# Fitting a helical minibinder to a Campylobacter glycosyltransferase

Our starting design is a 94-residue minibinder that lays two helices against a glycosyltransferase from Campylobacter. Helix 1 runs the length of the site, while helix 2 lies along the target's C-terminal helix. Every structure here is a model, and computation rather than experiment decides whether a change strengthens binding, weakens it or leaves it alone.

Here is the target: MHTNDKENINLYVGRLEEEKAVDVFIKALFCIQKDVLSKWKIIIAGEGSLKKNLMELAKNLNLHIDFVGYIEDLSFYYEKAKILCLCSKQEGLPIVLIEAAFYECARISSDYMGVSELIDDKNNGLLFKMGDFNDMALKISLLMQDENLRQEIVKKAKEKVESYKIEGVMKKWDELFDMIKTT

And here is the starting design: GKDKDKDKDKDKEVEKKRRKLRHDNRRALLIIGLKALRKAPKYLKKAKNNDPDDNEKLFEEAKKSKEMYLKKYEEQEKKHEKELKEIEEEAKKQ

Modelled complex:
Amino acid sequence: MHTNDKENINLYVGRLEEEKAVDVFIKALFCIQKDVLSKWKIIIAGEGSLKKNLMELAKNLNLHIDFVGYIEDLSFYYEKAKILCLCSKQEGLPIVLIEAAFYECARISSDYMGVSELIDDKNNGLLFKMGDFNDMALKISLLMQDENLRQEIVKKAKEKVESYKIEGVMKKWDELFDMIKTT
Amino acid sequence: GKDKDKDKDKDKEVEKKRRKLRHDNRRALLIIGLKALRKAPKYLKKAKNNDPDDNEKLFEEAKKSKEMYLKKYEEQEKKHEKELKEIEEEAKKQ
Repeated sequence: MHTNDKENINLYVGRLEEEKAVDVFIKALFCIQKDVLSKWKIIIAGEGSLKKNLMELAKNLNLHIDFVGYIEDLSFYYEKAKILCLCSKQEGLPIVLIEAAFYECARISSDYMGVSELIDDKNNGLLFKMGDFNDMALKISLLMQDENLRQEIVKKAKEKVESYKIEGVMKKWDELFDMIKTT
Repeated sequence: GKDKDKDKDKDKEVEKKRRKLRHDNRRALLIIGLKALRKAPKYLKKAKNNDPDDNEKLFEEAKKSKEMYLKKYEEQEKKHEKELKEIEEEAKKQ
């Protein structure tokens, strides 16, 4: 696995649009104790209509955030990051949460409708109340300071994503067929 | 010399392309897998709402859906193999 290449990087990956609520992420970072936050690099990978507004917000809060733009090969960033954050108000298929699990990024997500499909709170990731940047700051700060918790969450998330491979998927479908026949 | 430095740059560019293709393929397969996992429970929910004698049609619909996702997996792996082969062939020409 790629844990040997991990750096103190907190990563956001996605479009920079209103529904992704990236301003909540930036506001959460401002609430984190400076001596904790200063040990970490913050990377926002993506483009969108709110990019300039988000950069201005970060500047006004005196936060150093690397807005790296659209990245064709995200594996480089996933391999190095220890934490991945998602702040969305809603999601259909947030593949970044699945990719983060595969690349062993500890996952923090809003509690958007449907998130329990991908994250079992406090077991394979941490959930925060949607829009609540103070709650998000608590979760980010906890993972920044507790390597053992990060490693436990990463291990459990990796185990879950292995079940998404074709063998695991087909096994689940076969169990379904048995259930249909006995219903 | 310069020839060795050009070869090192070429090797780095080819490996970057391979890494991107592996990432793109993994993403595509995970999307297919997650969609398949989302679809399966819908058939069980329908079965619980039906008369059990009517479930043979539902079973056949679910079987076709499973076969469709298996085909999507196979098509994606063939696409990936083709893309990798094209990169290897292009690298040999250059």

Follow helix 1 with me. It passes the target's polar Asp73 and Ser75, crosses a hydrophobic stretch around Ile98 and Tyr164, and meets helix 2 at the target's Trp173. Each round makes substitutions in the best binder so far, which we call the template.

## Round 1

We begin with K35G, F59Y, K66R and Y73F. Lys35 grazes target Leu93, and Phe59 rests on target Phe177 and Lys181. Lys66 lies across target Met170, Trp173 and Phe177 and pairs with Asp174, while Tyr73 hydrogen-bonds to the backbone of target Tyr164.

Computed binding stays about level, so we keep the template. Arg66 reproduces the lysine's contacts, and Tyr59 adds target Ile180. Gly35 makes no lasting contact, and Phe73 trades its hydrogen bond for contact with target Val169. Small gains and losses may cancel.

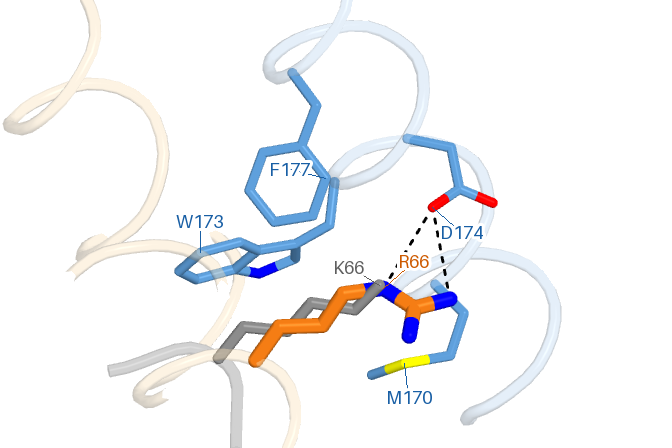
K66R beside target Met170, Trp173, Asp174 and Phe177, with the old side chain gray, the new one orange and target residues blue. Throughout, dashed lines are the polar contacts of just the one model drawn; only those that persist from model to model count as bonds in the text.

## Round 2

Next come L34I, L37E, K63R and Y73L. Leu34 touches target Leu93, and Leu37 sits among target Tyr164, Val169 and Lys172. Lys63 skims target Phe177, and Tyr73 leans on target Ile166.

This is a poorer predicted binder. Glu37 forms a salt bridge with target Lys172 but leaves Val169, and Leu73 loses the backbone hydrogen bond. Ile34 actually gains contacts, so one plausible cost is placing a charge at the largely hydrophobic site around position 37.

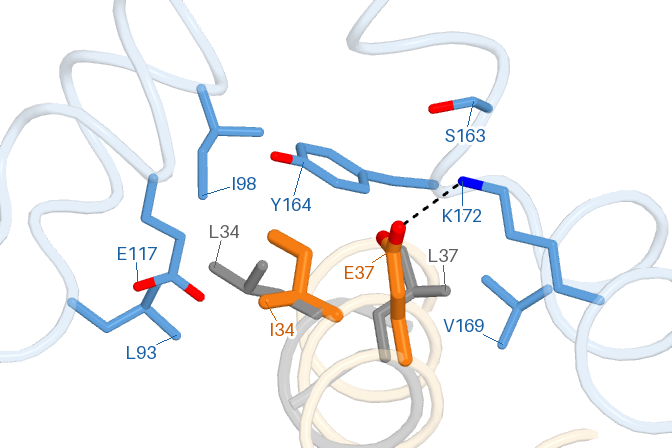
L37E and L34I with target Leu93, Ile98, Tyr164, Val169 and Lys172.

## Round 3

Now consider R38Y and A62V. Arg38 makes a salt bridge with target Glu117 and a hydrogen bond to the backbone of Gly92. Ala62 touches target Phe177.

Computed binding goes down. Tyr38 keeps only a contact with target Leu93, while Val62 spreads onto target Trp173, Leu176 and Ile180. The extra packing apparently cannot repay the loss of arginine's polar interactions.

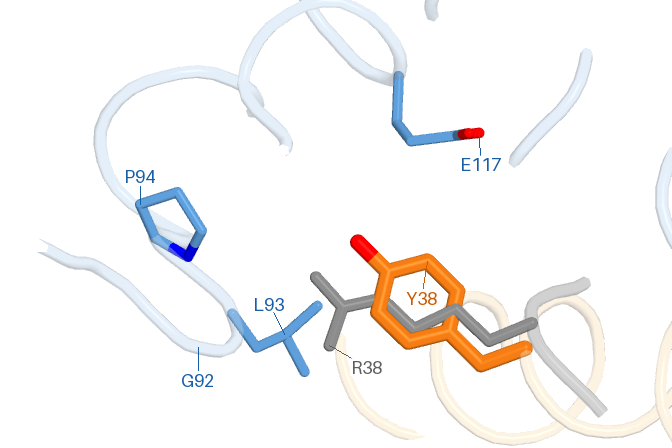
R38Y with target Gly92, Leu93 and Glu117.

## Round 4

Here we have H23F and F59W. His23 lies against target Ser75 and Tyr78 and hydrogen-bonds to Tyr103. Phe59 sits on target Phe177 and Lys181.

Computed binding goes up, and both substitutions enter the template. Phe23 gives up the hydrogen bond but contacts target Asp73, Leu74, Ser75, Tyr78, Glu99 and Tyr103. Trp59 adds target Ile180. Tyr59 did that in round 1 without a net gain, so I suspect the broader fit at 23, though the two changes are not separated.

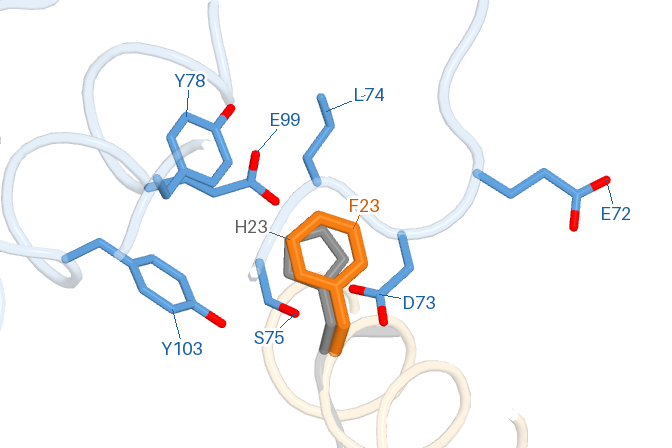
H23F with target Asp73, Leu74, Ser75, Tyr78, Glu99 and Tyr103.

## Round 5

Take L37W, W59Y, A62N and Y73W. Leu37 occupies its site by target Tyr164, Val169 and Lys172. Trp59 and Ala62 share target Phe177, and Tyr73 touches target Ile166.

Predicted binding hardly moves, and the template stands. Trp37 exchanges target Val169 for Glu117, Asn62 hydrogen-bonds to target Trp173, and the rings at 59 and 73 keep their partners. These sites seem to accept more than one large side chain.

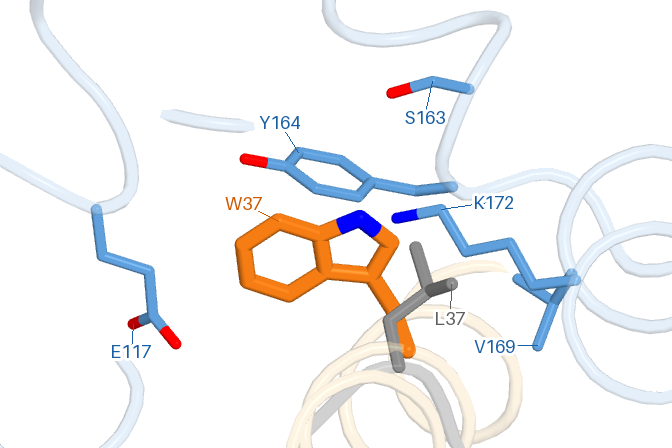
L37W with target Glu117, Tyr164, Val169 and Lys172.

## Round 6

What about R19L with K35M? In this template, Arg19 hydrogen-bonds to target Ser75, touches Phe76 and pairs with Glu79. Lys35 rests on target Leu93.

We get a poorer predicted binder. Met35 keeps the lysine's contact, but Leu19 only brushes target Asp73. The likely cost is at 19, where leucine can supply neither polar interaction.

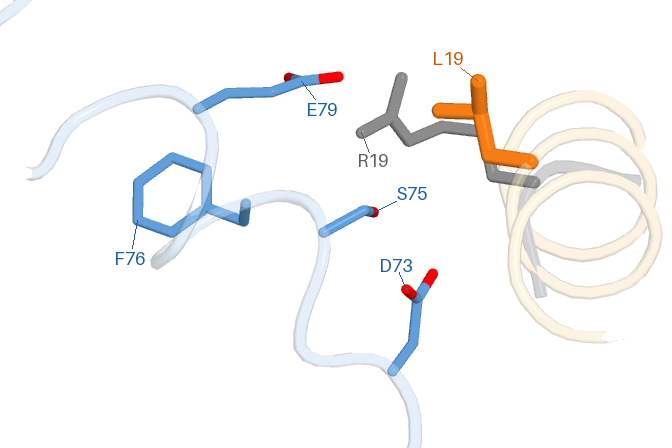
R19L with target Asp73, Ser75, Phe76 and Glu79.

## Round 7

R19K changes that same arginine, the partner of target Glu79, and comes with R26F. Arg26 lies on target Phe102 and Tyr103, hydrogen-bonding to the latter.

Computed binding is about the same, and neither substitution is kept. Lys19 preserves the salt bridge. Phe26 loses the hydrogen bond but stays on both rings and adds target Met1 and Glu99, which may compensate.

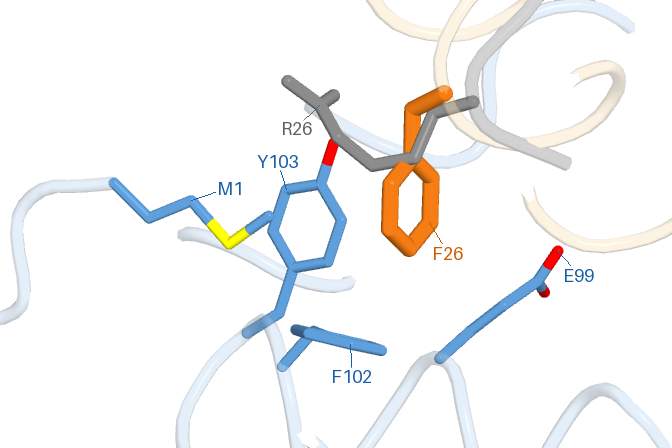
R26F with target Met1, Glu99, Phe102 and Tyr103.

## Round 8

This round combines R26Y, L30M, L37V and Y73H. Arg26 covers target Phe102 and Tyr103, and Leu30 touches target Ile98. Leu37 and Tyr73 reach target Val169 and Ile166, respectively.

Computed binding goes down sharply. Tyr26 loses target Tyr103, and the shorter Val37 loses target Val169. Met30 and His73 retain the old contacts, so thinner packing at 26 and 37 is a reasonable guess at the cause.

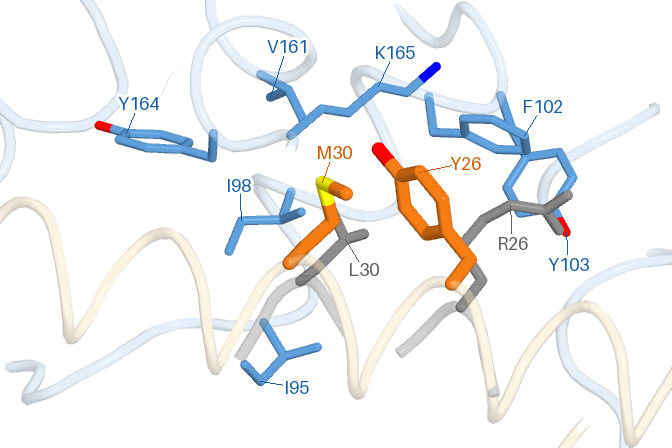
L30M and R26Y with target Ile98, Phe102, Tyr103 and Lys165.

## Round 9

Now look at R19S, L37M, A47F and K66R. Arg19 pairs with target Glu79, and Lys66 with target Asp174. Leu37 meets target Tyr164, Val169 and Lys172, while Ala47 just reaches target Ile180.

The result is a better predicted binder, and all four carry forward. Ser19 hydrogen-bonds to target Asp73 and Ser75, and Phe47 settles against target Ile180 and Thr183. Met37 and Arg66 preserve their predecessors' contacts. The gain may come from the ring filling space that alanine leaves open, from serine's hydrogen bonds, or both.

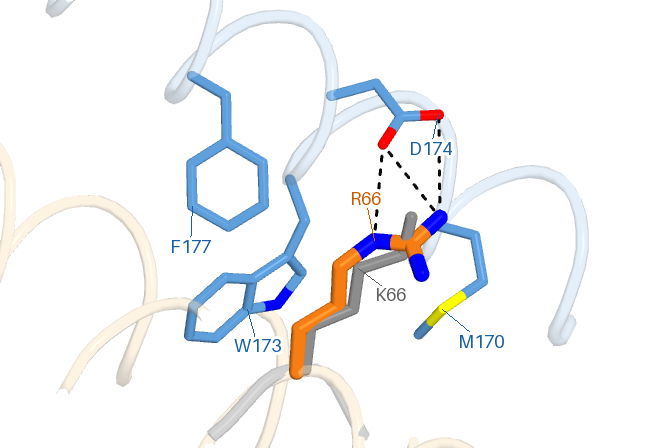
K66R with target Met170, Trp173, Asp174 and Phe177.

## Round 10

Our next pair is F23L and L30Y. Phe23 spans the patch from target Asp73 to Tyr103, and Leu30 sits on target Ile98.

Computed binding goes down. Tyr30 adds target Phe102, Val161 and Tyr164, but Leu23 lets go of target Ser75, Tyr78 and Glu99. Losing the flat ring at 23 probably matters, although tyrosine's hydroxyl could also be unwelcome at 30.

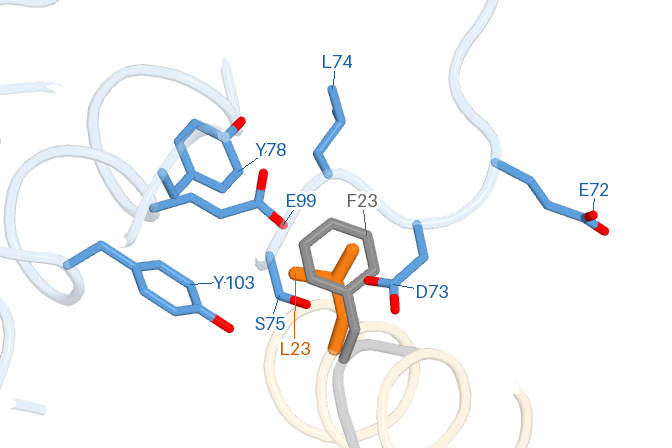
F23L with target Leu74, Ser75, Tyr78, Glu99 and Tyr103.

## Round 11

Consider K20R, R26Y, I31Y and A36R. Lys20 touches target Glu72 and Asp73, and Arg26 bonds to target Tyr103. Ile31 lies on target Leu93 and Ile95, and the backbone of Ala36 hydrogen-bonds to target Trp173.

This is a far poorer predicted binder. It cannot be placed reliably on the target, so contacts give us no explanation. R26Y also appears in round 8, which makes it a suspect, but no more than that.

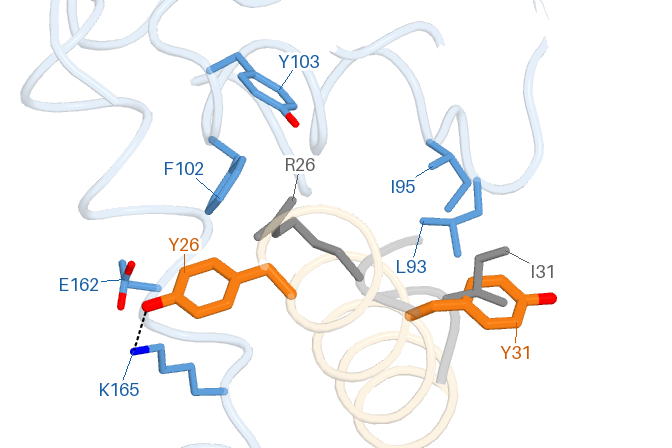
R26Y and I31Y with target Leu93, Ile95, Phe102 and Tyr103.

## Round 12

Here are R26F, L34D, R38H and L44T. Arg26 rests on target Phe102 and Tyr103, and Leu34 on target Leu93, Ile98 and Tyr164. Arg38 pairs with target Glu117, and Leu44 touches target Leu176 and Met179.

Computed binding goes down a long way, and again the binder's placement is uncertain. Reasoning from chemistry alone, aspartate suits a hydrophobic patch badly, and histidine is unlikely to replace arginine's salt bridge.

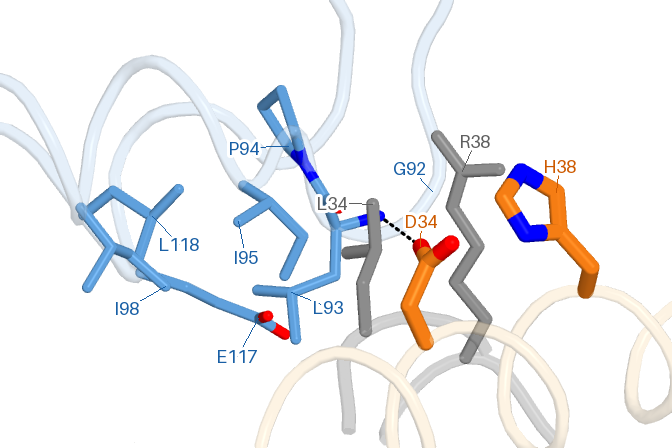
L34D and R38H with target Gly92, Leu93, Ile98 and Glu117.

## Round 13

We turn to L30F, I31T, A40I and L44F. Leu30 contacts target Ile98, and Ile31 target Leu93 and Ile95. Ala40 sits on target Trp173, and Leu44 on target Leu176 and Met179.

Computed binding goes up, and this becomes the template. Phe30 adds target Phe102, Val161 and Tyr164, Ile40 adds target Lys172 and Leu176, and Phe44 reaches target Ile180. Thr31 keeps only glancing contact. Fuller hydrophobic packing probably outweighs that loss. Notice that Phe30 has the same partners as Tyr30 in round 10, but lacks the hydroxyl and has Phe23 still in place.

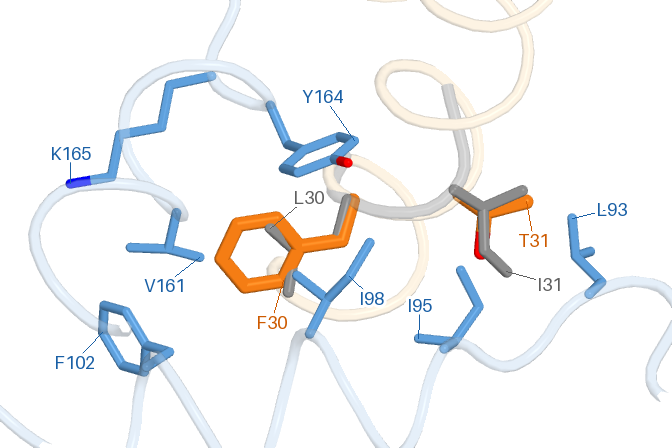
L30F and I31T with target Leu93, Ile95, Ile98, Phe102, Val161 and Tyr164.

## Round 14

On helix 2, we try W59L and Y73R. Trp59 covers target Phe177, Ile180 and Lys181. Tyr73 bonds to the backbone of target Tyr164 and touches Lys165, Ile166 and Val169.

Computed binding holds roughly steady, and the template stays. Leu59 keeps target Phe177 and Ile180, while Arg73 keeps only target Ile166. That suggests neither ring is essential here.

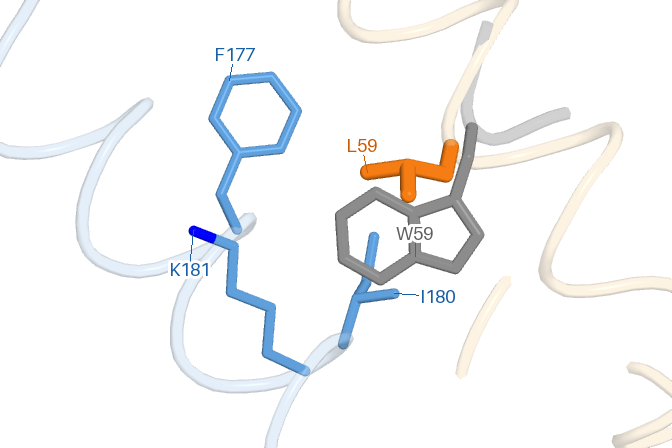
W59L with target Phe177, Ile180 and Lys181.

## Round 15

Next are R26Y, L34N, W59Y and Y73L. Leu34 nestles among target Leu93, Ile95, Ile98 and Tyr164. Arg26 bonds to target Tyr103, and Trp59 and Tyr73 sit as we just saw.

We get a much poorer predicted binder. Asn34 scarcely meets the target, and Tyr26, Tyr59 and Leu73 all shed contacts. Even the unchanged Ser19 loses its hydrogen bonds. A polar residue at 34 is a likely contributor, but R26Y is present again too.

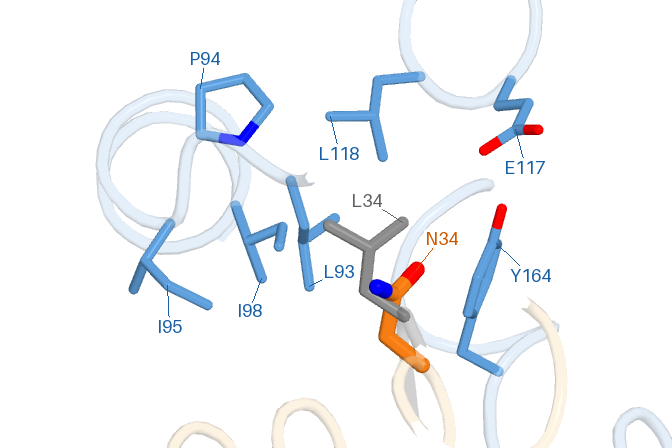
L34N with target Leu93, Ile95, Ile98 and Tyr164.

## Round 16

Now take K20M, F23K, T31S and R66K. Lys20 meets target Glu72 and Asp73, and Phe23 fills the patch by target Tyr78. Thr31 grazes target Leu93 and Ile95, and Arg66 pairs with target Asp174.

Computed binding goes down steeply. Met20, Lys23 and Ser31 find no stable partners, and Ser19 and Arg26 lose their hydrogen bonds, although Lys66 retains the salt bridge. The early part of helix 1 seems to come loose, plausibly because a flexible, charged side chain replaces the ring at 23.

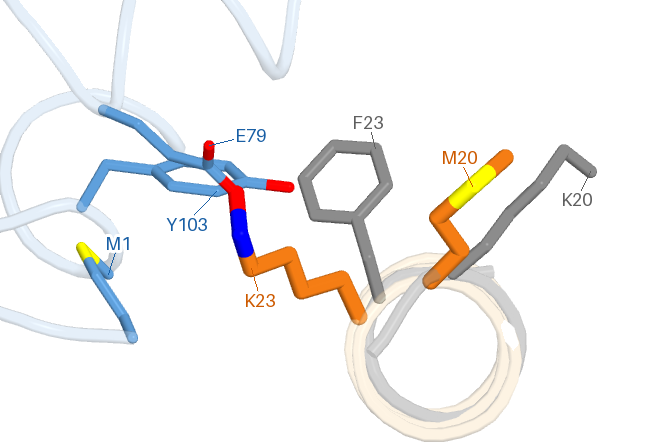
F23K and K20M with target Met1, Glu79 and Tyr103, the old binder superimposed on the new pose.

## Round 17

This round brings F23Y, G33A, A36S and W59Y. Phe23 counts target Glu99 and Tyr103 among its partners, and Gly33 skims target Tyr164 and Val169. Ala36 bonds through its backbone to target Trp173, and Trp59 covers target Phe177, Ile180 and Lys181.

Predicted binding is essentially unchanged, so the template remains. Tyr23 leaves target Tyr103 but hydrogen-bonds to Glu99 and keeps the other contacts. Ala33 rests on target Tyr164, Ser36 bonds to target Trp173, and Tyr59 retains only target Phe177. Either ring appears to serve at 23.

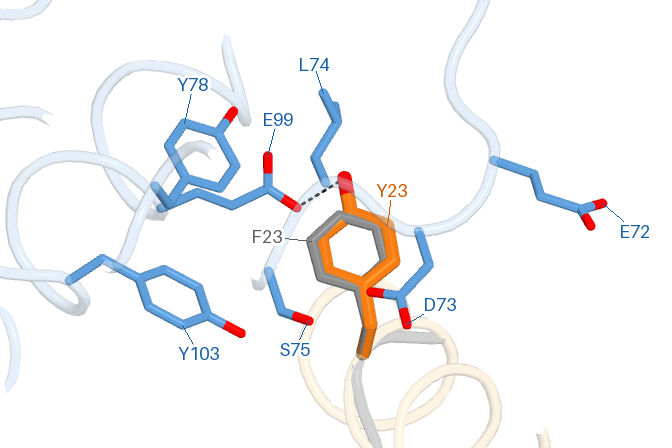
F23Y with target Ser75, Tyr78, Glu99 and Tyr103.

## What this target wants

Our best design comes from round 13 and includes the substitutions of rounds 4 and 9. It is a far better predicted binder than the start, with a confidently modelled interface.

Here is its sequence: GKDKDKDKDKDKEVEKKRSKLRFDNRRALFTIGLKAMRKIPKYFKKFKNNDPDDNEKLWEEAKKSREMYLKKYEEQEKKHEKELKEIEEEAKKQ

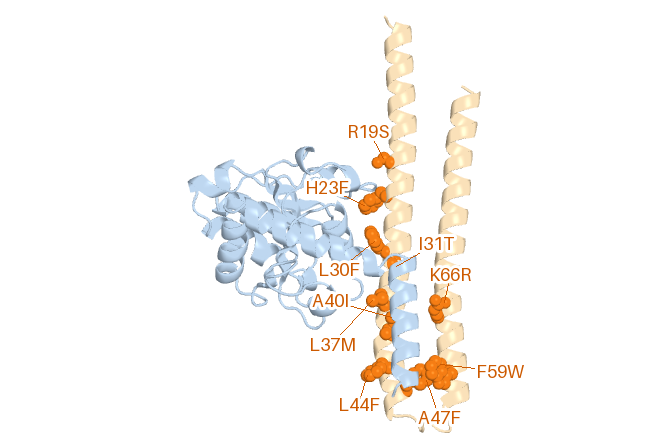
The final complex, with the target pale blue, the binder pale orange and side chains that differ from the start as orange spheres.

Because substitutions always came in groups, what we take home about single positions is inference. The predictions favor a well-filled hydrophobic face on helix 1. That means phenylalanine or tyrosine at 23 against target Tyr78, phenylalanine at 30 and leucine at 34 around target Ile98, and a long nonpolar residue such as methionine at 37. Bulky hydrophobic residues at 40, 44 and 47 then cover the target from Trp173 to Ile180.

Around that face, the predictions favor a polar residue at 19, arginine at 26 (phenylalanine can be tolerated), arginine at 38 for target Glu117, and a long positive side chain at 66 for target Asp174. Positions 59 and 73 are more forgiving.

The changes to avoid are those that accompany lower computed binding: removing the ring at 23, putting a polar residue at 34, or using leucine at 19, tyrosine at 26, or glutamate or valine at 37. The same goes for giving up the salt bridge at 38, even when packing grows elsewhere.